How does a binder hold a surface that combines the exposed backbone of a β-strand with greasy helical side chains and scattered charges? The backbone needs hydrogen-bond partners, the hydrocarbon needs cover, and charges are costly to bury unpaired. This is the problem posed by a bacterial ParB/RepB/Spo0J family partition protein.

Target sequence: MADVERKKQALGRGLGALIPGLGDSAGPARNLLRLPIERLRPMTGGQPRQLFDEARLEELAASVREVGILSPLLVRAVPGGYEIIAGERRWRAAQRAGLLDVPVIVRERTGDDEAFELGLVENLQRDDLNAIEVAHSYRRLLEEFGYTQERLAKRVGKDRSTLANSLRLLKLPERVQQMTASGELSEGHARALLSLEDAGAILEAARKVVREGLSVRQTEALARRGSRDKPAKPAPRESPAVRDLIERLQRSLGARVRIQHRGGRGKLEIRFSSLDQLDAVLKKLL

Starting minibinder, 93 residues: DDDDEFSIVLEFEKLPNLGFSEDKSNYLYVKFNLIVTVGGEEERYTGIRKYNGKTKKSEFTLLSASNELDKRILKLFMDLSKQIMPVLWEIFN

Co-folded model of the target and the binder:
């Protein structure tokens, strides 16, 4: 422990100490630390709990064991330690590799957080992120750094529609998000399933895609049939009476209708885009 | 255009049969809440429908409204609850 702390202090004085006059207006050393691995913990409630299989994690651990962690984890201070904002995969691999500490960038609570923001954007450029991890990172940047979708898209070198589609993946049922994160579904498959409006229909279609090995184009076709009242009858998940009521109400009201029910309870939901649409519905009932 | 500002939700819950005389197997009682959201304001109406599975007719009783009674919203409430009762009969039986 004492030797690690002294080694850490010496490394922290690296290029800055060796090259006098190197400016530090927003240098990487400002918030860059090495922290004991036991001081870090994964973020609670923020991401799917299982993003990788064990074989891929062991491969990463072998690499970490040989060369260490080259890209710092992104963390923030919390009571009793640090919470991982990005880099949980690397943290788990470091644990398996037996590392005592890991390089981190700590988010500042006040003031300029440019180094943390740049680290998060750089983390998005990694080839080993799945589509769900990318989507969560985009959401974090939008919620915590005041980006609009347009500005964020420009910052990360994507068009706005690509970024918006990534964010929509987070609206998928949790099980489908897990299938996408694990690679059972590609991002293209997941995007095609988003054209279905019902969570049950999305999940059922996702299972069919995986079971039958459908292509992205076949998945798009499947999703189009499901959204167009196609009379194909795979398995009756909804009562025919419920489906018929939804169709009648949508036709008569000119609005989207959803019905959910379980255990003697449920709801019928109608969404309107304007007061004029609501008024038109009320007039039809008179 | 804010879709979240304009919605109608009809919540429903099966109740135990309230009249336990005879032939209670022919009746379904459902409590409804109609929630109308307009411009961030919410109105809530509560009512009960008693449905006769044999005659396929139902009776509506309004229990409460959170604000001034709007006759157009009440008519919507009565019409939606009436239309769903045959479906709820099939689901809950």

Every structure and binding outcome here comes from computation, not experiment.

At the start, binder residues 6 to 14 form a strand that pairs with the target backbone from Phe272 to Gly264. The binder's second helix lies against target residues including Val242, Leu245, Leu282 and Leu285. Mutations are always in the binder, and each variant is built on the running best and compared with it.

What happens with Phe6→Tyr, Ser7→Lys and Gln83→Glu? Phe6 rests on target Phe272, Ser274 and Leu275, while Ser7 and Gln83 only graze the target. The variant ranks better and becomes the running best. Tyr6 adds target Ser273, Lys7 lies against target Arg271 despite their like charges, and Glu83 forms a salt bridge with target Arg248. That bridge is a plausible contributor, though no mutation is tested alone.

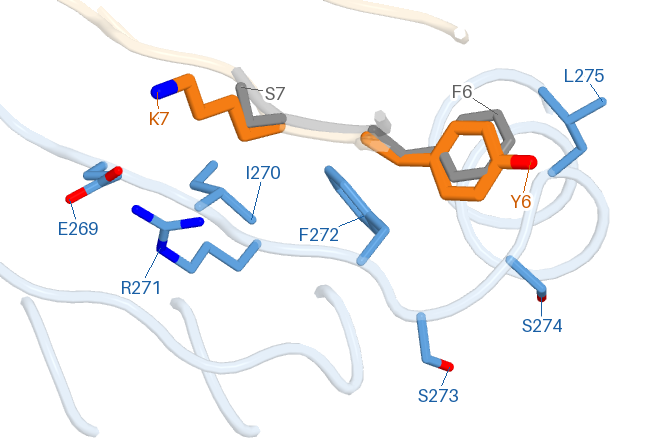
Phe6→Tyr and Ser7→Lys beside target residues Glu269 to Leu275, with old side chains gray, new ones orange and the target blue. Throughout, dashed lines are the polar contacts of just the one model drawn; only those that persist from model to model count as bonds in the text.

How do Pro16→Ser, Lys50→Arg and Glu59→Gln fare? Pro16 touches target Val156 and Gly157, Lys50 pairs with target Glu114, and Glu59 sits near that same acid. Predicted affinity is about unchanged, so the running best stays. None of the new residues holds a steady contact, suggesting that the old interactions are dispensable or offset one another.

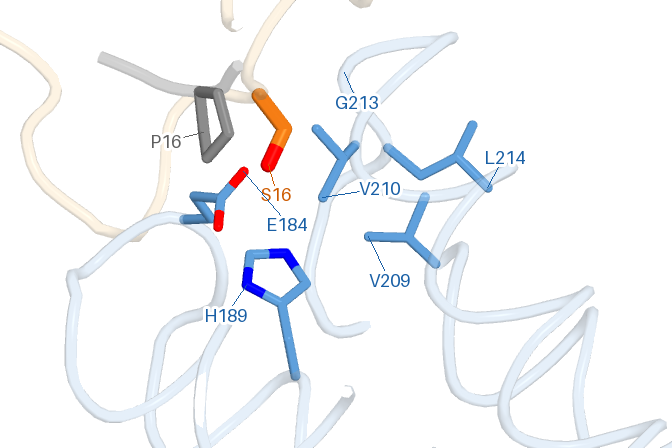
Pro16→Ser, with target residues including Glu184, His189 and Val209.

What follows from Phe12→Glu and Leu15→Tyr? Phe12 nestles against target His261 and Arg265 to Lys267, with a backbone hydrogen bond to Gly266, while Leu15 brushes target Gln125. The variant ranks far worse and is dropped. It cannot be placed reliably on the target, so its contacts are unknown. The likeliest cause is the exchange of a well-packed aromatic ring for a charge.

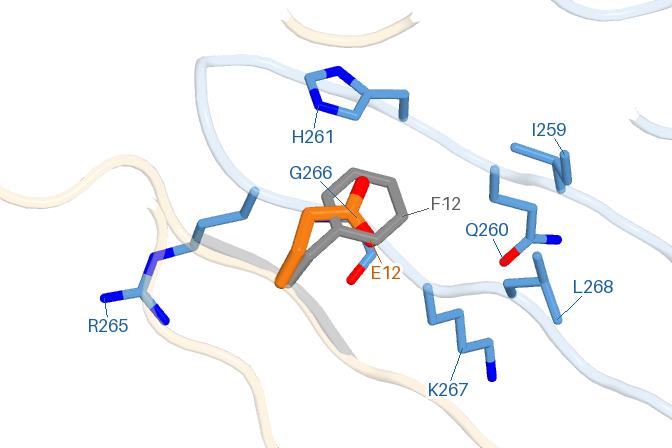
Phe12→Glu, with target Ile259 to His261 and Arg265 to Leu268.

What about Leu15→Gln with Leu62→Lys? Leu15 hardly reaches target Gln125, and Leu62 contacts target Ala29 and Leu32. The ranking holds about level, and neither mutation is kept. Both polar replacements lack steady contacts, so these leucines probably contribute little.

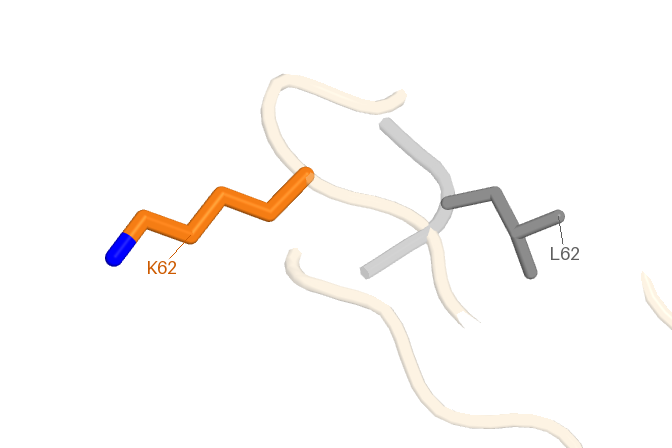
Leu62→Lys, with no target residue near enough to draw.

What do Ile8→Phe, Asn17→Val and Lys75→Ile do? Ile8 sits against target Phe272 and Leu278, Asn17 skims target Arg155, and Lys75 lies on target Leu285 and Leu286. Together they are predicted to impair binding and are discarded. Phe8 additionally reaches target Leu282, Ile75 keeps the same partners, and Val17 has none. The contacts do not explain the decline, although a bulky ring might fit poorly at position 8.

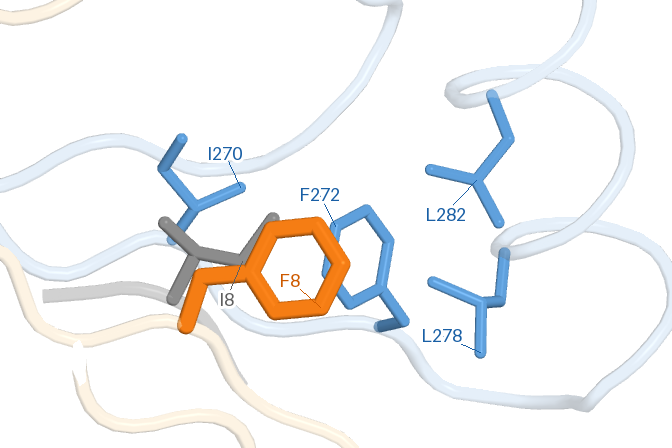
Ile8→Phe among target Ile270, Phe272, Leu278 and Leu282.

How does the design respond to Leu18→Met and Asp79→Phe? Leu18 touches target Leu118, while Asp79 scarcely meets target Leu285. Predicted affinity increases, and both mutations are carried forward. In a different pose, Met18 contacts target Gln47, Pro48, Leu51 and His136, and Phe79 covers target Leu249 and Leu285. A ring should suit those leucines better than a carboxylate, but either mutation could be responsible.

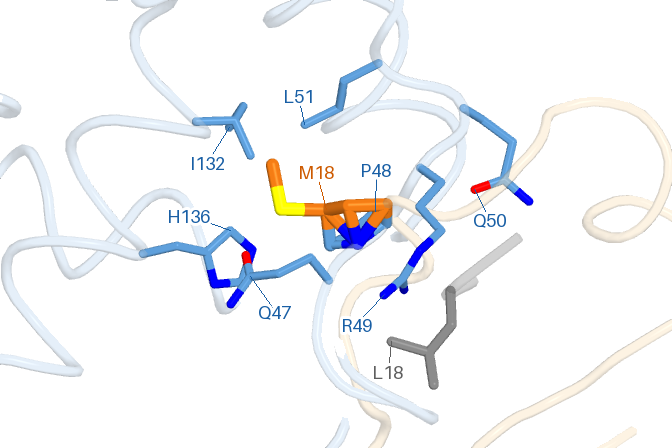
Leu18→Met, with target Gln47 to Leu51, Ile132 and His136.

What comes of Lys14→Gln, Leu80→Met and Glu83→Asp? Lys14 bridges to target Glu174 and bonds through its backbone to target Gly264. Leu80 touches target Ile270, and Glu83 pairs with target Arg248. The variant is predicted to bind far worse and is set aside. Gln14 keeps the backbone bond without the bridge, and Met80 still meets Ile270. Asp83 loses Arg248, and binder Phe79 leaves target Leu249. The shorter acid may lack the necessary reach, though its effect is not isolated.

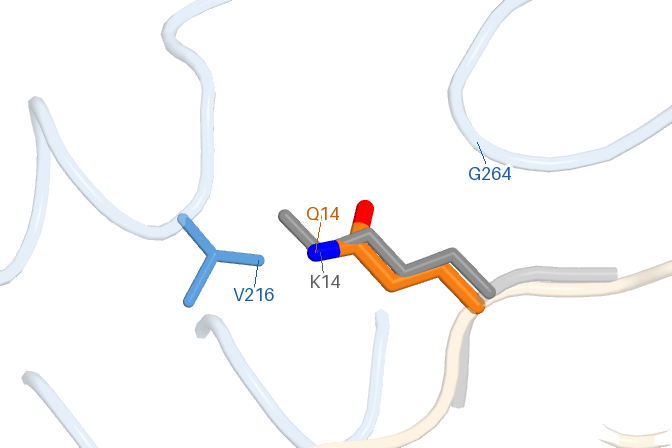
Lys14→Gln beside target Val216 and Gly264.

Where do Ile8→Asn, Lys24→Leu and Ile91→Trp lead? Ile8 contacts target Phe272 and Leu278, Lys24 has no steady partner, and Ile91 meets target Val242 and His261. This combination underperforms in silico and is not kept. Trp91 adds target Ile259, but Asn8 loses Leu278. A polar amide in a greasy spot is a likely liability, and the bulk of tryptophan could also matter.

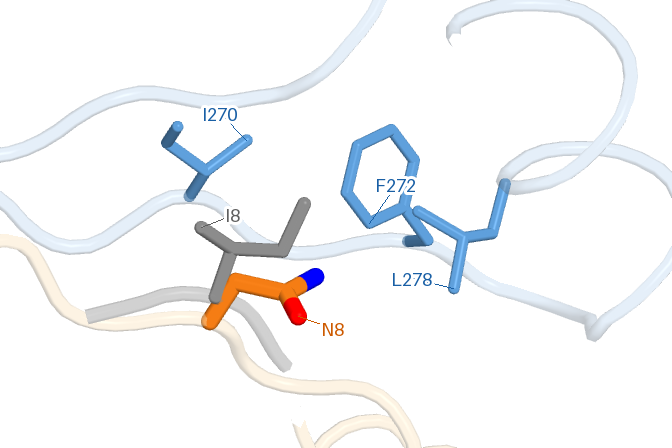
Ile8→Asn, with target Ile270, Phe272 and Leu278.

What is the effect of Tyr6→Asn, Lys7→Phe and Leu15→Phe? Tyr6 covers target Phe272, Ser274 and Leu275, Lys7 lies along target Arg271, and Leu15 has no lasting contact. Predicted affinity decreases, leaving the running best in place. Phe7 retains Arg271 and Phe15 finds target Val121 and Glu122, but Asn6 holds only Phe272. Losing the ring at position 6 may outweigh the added contacts.

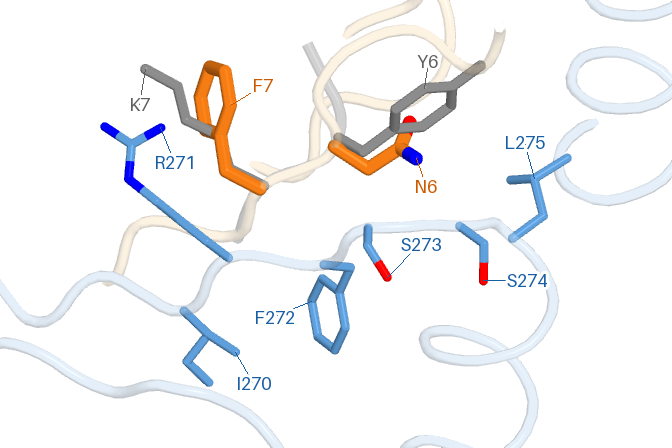
Tyr6→Asn and Lys7→Phe along target Ile270 to Leu275.

How do Asn17→Lys and Lys75→Ile compare? Asn17 grazes target Gln47, Pro48 and Glu174, and Lys75 now rests on target Leu286. The variant ranks about the same and is not adopted. Lys17 has no steady partner, and Ile75 makes only glancing contact. This apparent tolerance points toward Phe8 as the problem in the earlier variant carrying Ile75, although the background differs.

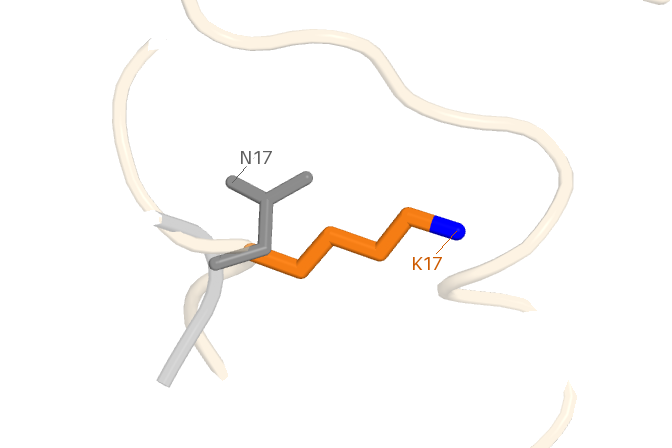
Asn17→Lys, with no target residue within drawing range.

What happens with Gly19→Glu and Phe92→Asn? Gly19 shares a backbone hydrogen bond with target Gln47, and Phe92 touches target Gly264. Predicted binding hardly moves, and the running best stands. Glu19 loses the bond and Asn92 only skims Gly264, so neither contact seems essential.

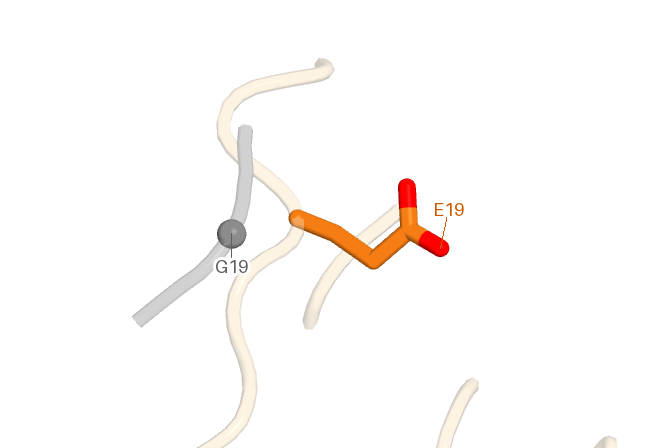
Gly19→Glu, with no target residue close enough to show.

What about Glu11→Arg and Ile48→Thr? Glu11 lightly touches target Gly266 and Lys267, as Ile48 does target Thr44. The result is a near tie in silico, and neither is retained. Arg11 approaches the like charge of Lys267, while Thr48 has no steady contact. Both side chains may be exposed enough for water to soften the changes.

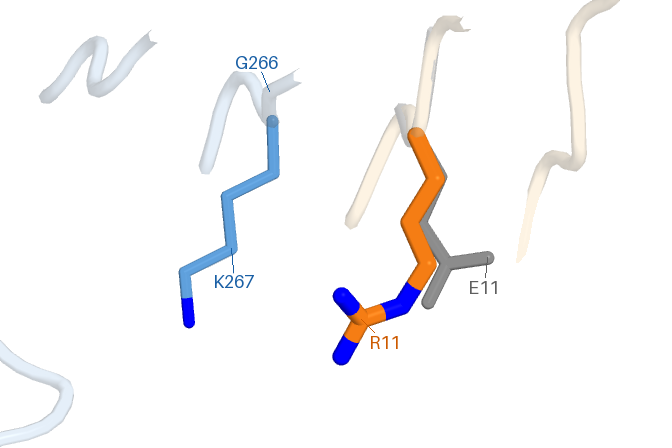
Glu11→Arg beside target Gly266 and Lys267.

How do Met18→His and Leu76→Arg fare? Met18 occupies the patch around target Gln47, and Leu76 lies against target Leu282 and Leu285. The variant ranks worse and is dropped. His18 loses the patch. Arg76 hydrogen-bonds to the backbone of target Val281 and Lys284 but gives up Leu285. Those bonds may not repay the loss of leucine's fit, though position 18 could share the blame.

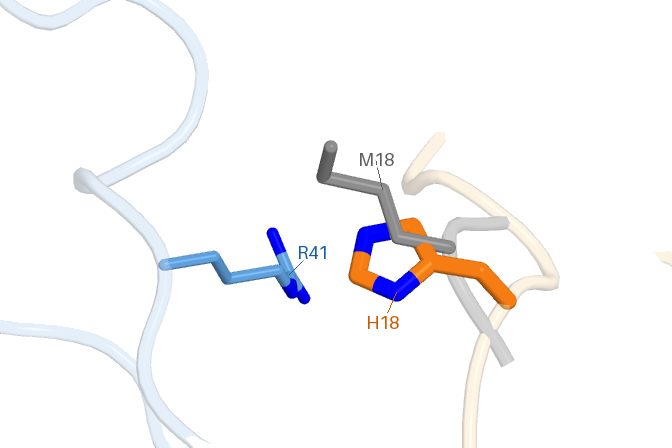
Met18→His, with target Arg41.

What follows from Lys24→Tyr and Leu76→Tyr? Lys24 has no steady partner, while Leu76 contacts target Leu282 and Leu285. The pair is predicted to bind worse and is not kept. Tyr24 remains unengaged, and Tyr76 adds target Leu253, Ile270 and Val281, but binder Arg72 and Glu83 lose packing contacts. As with arginine, a larger, more polar side chain at 76 may unsettle the helix.

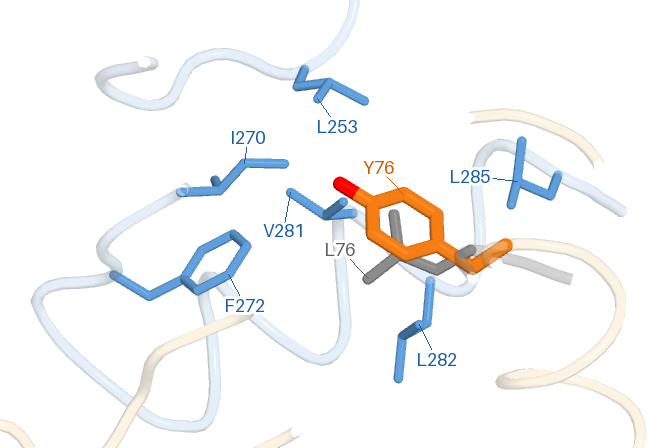
Leu76→Tyr among target Leu253, Ile270, Phe272, Val281, Leu282 and Leu285.

What do Glu11→Thr and Glu13→Phe do? Glu11 brushes target Gly266 and Lys267, and Glu13 forms salt bridges with target Arg139 and Arg265. Predicted affinity stays about level, so the running best is unchanged. Thr11 remains marginal, while Phe13 lies against Arg265 without either bridge. Packing may serve as well as charge pairing here.

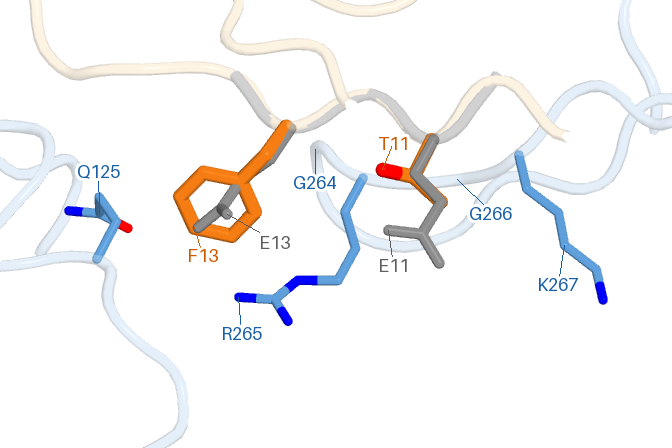
Glu13→Phe and Glu11→Thr, with target Gln125 and Gly264 to Lys267.

What comes of Lys14→Glu and Asn67→Gly? Lys14 engages target Glu174 and Gly264, and Asn67 has no steady contact. The variant outperforms the running best in silico and replaces it. Glu14 keeps the Gly264 bond and hydrogen-bonds to the backbone of target Val216 and Arg217, while binder Pro16 settles onto target Gly188 and Arg191. The carboxylate probably suits the free backbone amides at the start of that target helix, though Gly67 may contribute. Since the Glu174 bridge disappears here too, its loss alone is unlikely to explain the Gln14 variant.

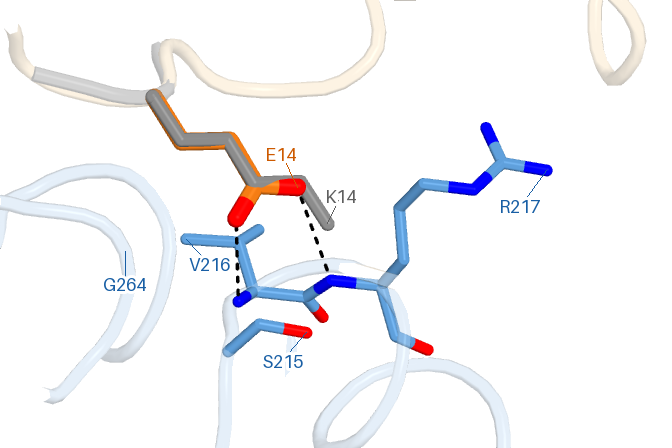
Lys14→Glu beside target Ser215, Val216, Arg217 and Gly264.

This design is the overall best and ranks far better than the start. It carries Phe6→Tyr, Ser7→Lys, Lys14→Glu, Leu18→Met, Asn67→Gly, Asp79→Phe and Gln83→Glu, and its interface is predicted with confidence.

Final sequence: DDDDEYKIVLEFEELPNMGFSEDKSNYLYVKFNLIVTVGGEEERYTGIRKYNGKTKKSEFTLLSASGELDKRILKLFMFLSKEIMPVLWEIFN

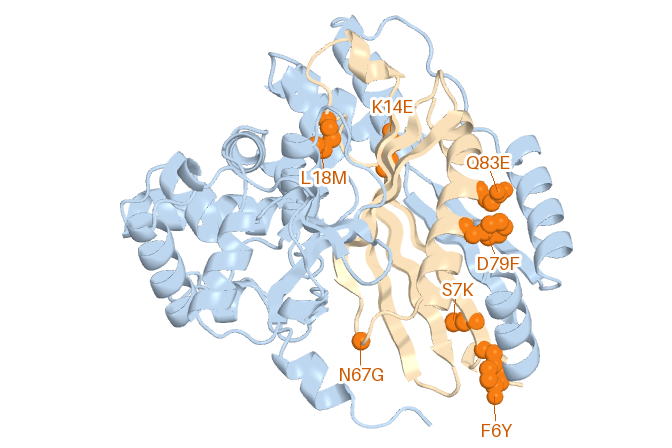
The whole final complex, with the target pale blue, the binder pale orange and the changed side chains as orange spheres.

What, then, does this target want? The predictions favor a binder strand paired with the target backbone from Gly264 to Phe272, bearing aromatic rings at 6 and 12, isoleucine at 8, and glutamate at 14 facing target Val216 and Arg217. On the binder helix, they favor leucine at 76 and phenylalanine at 79 against the target's leucines, with a glutamate at 83 to reach target Arg248. Binder Leu80, Ile84, Val87 and Ile91 complete the hydrophobic face.

Because the mutations come in groups, each preference is an inference. The predictions disfavor variants with a charge at 12, a small polar residue at 6 or 8, extra bulk at 8 or 76, or a shortened acid at 83. Many peripheral contacts come and go with little predicted effect, so fit along the strand and helix appears to matter more than touching additional residues.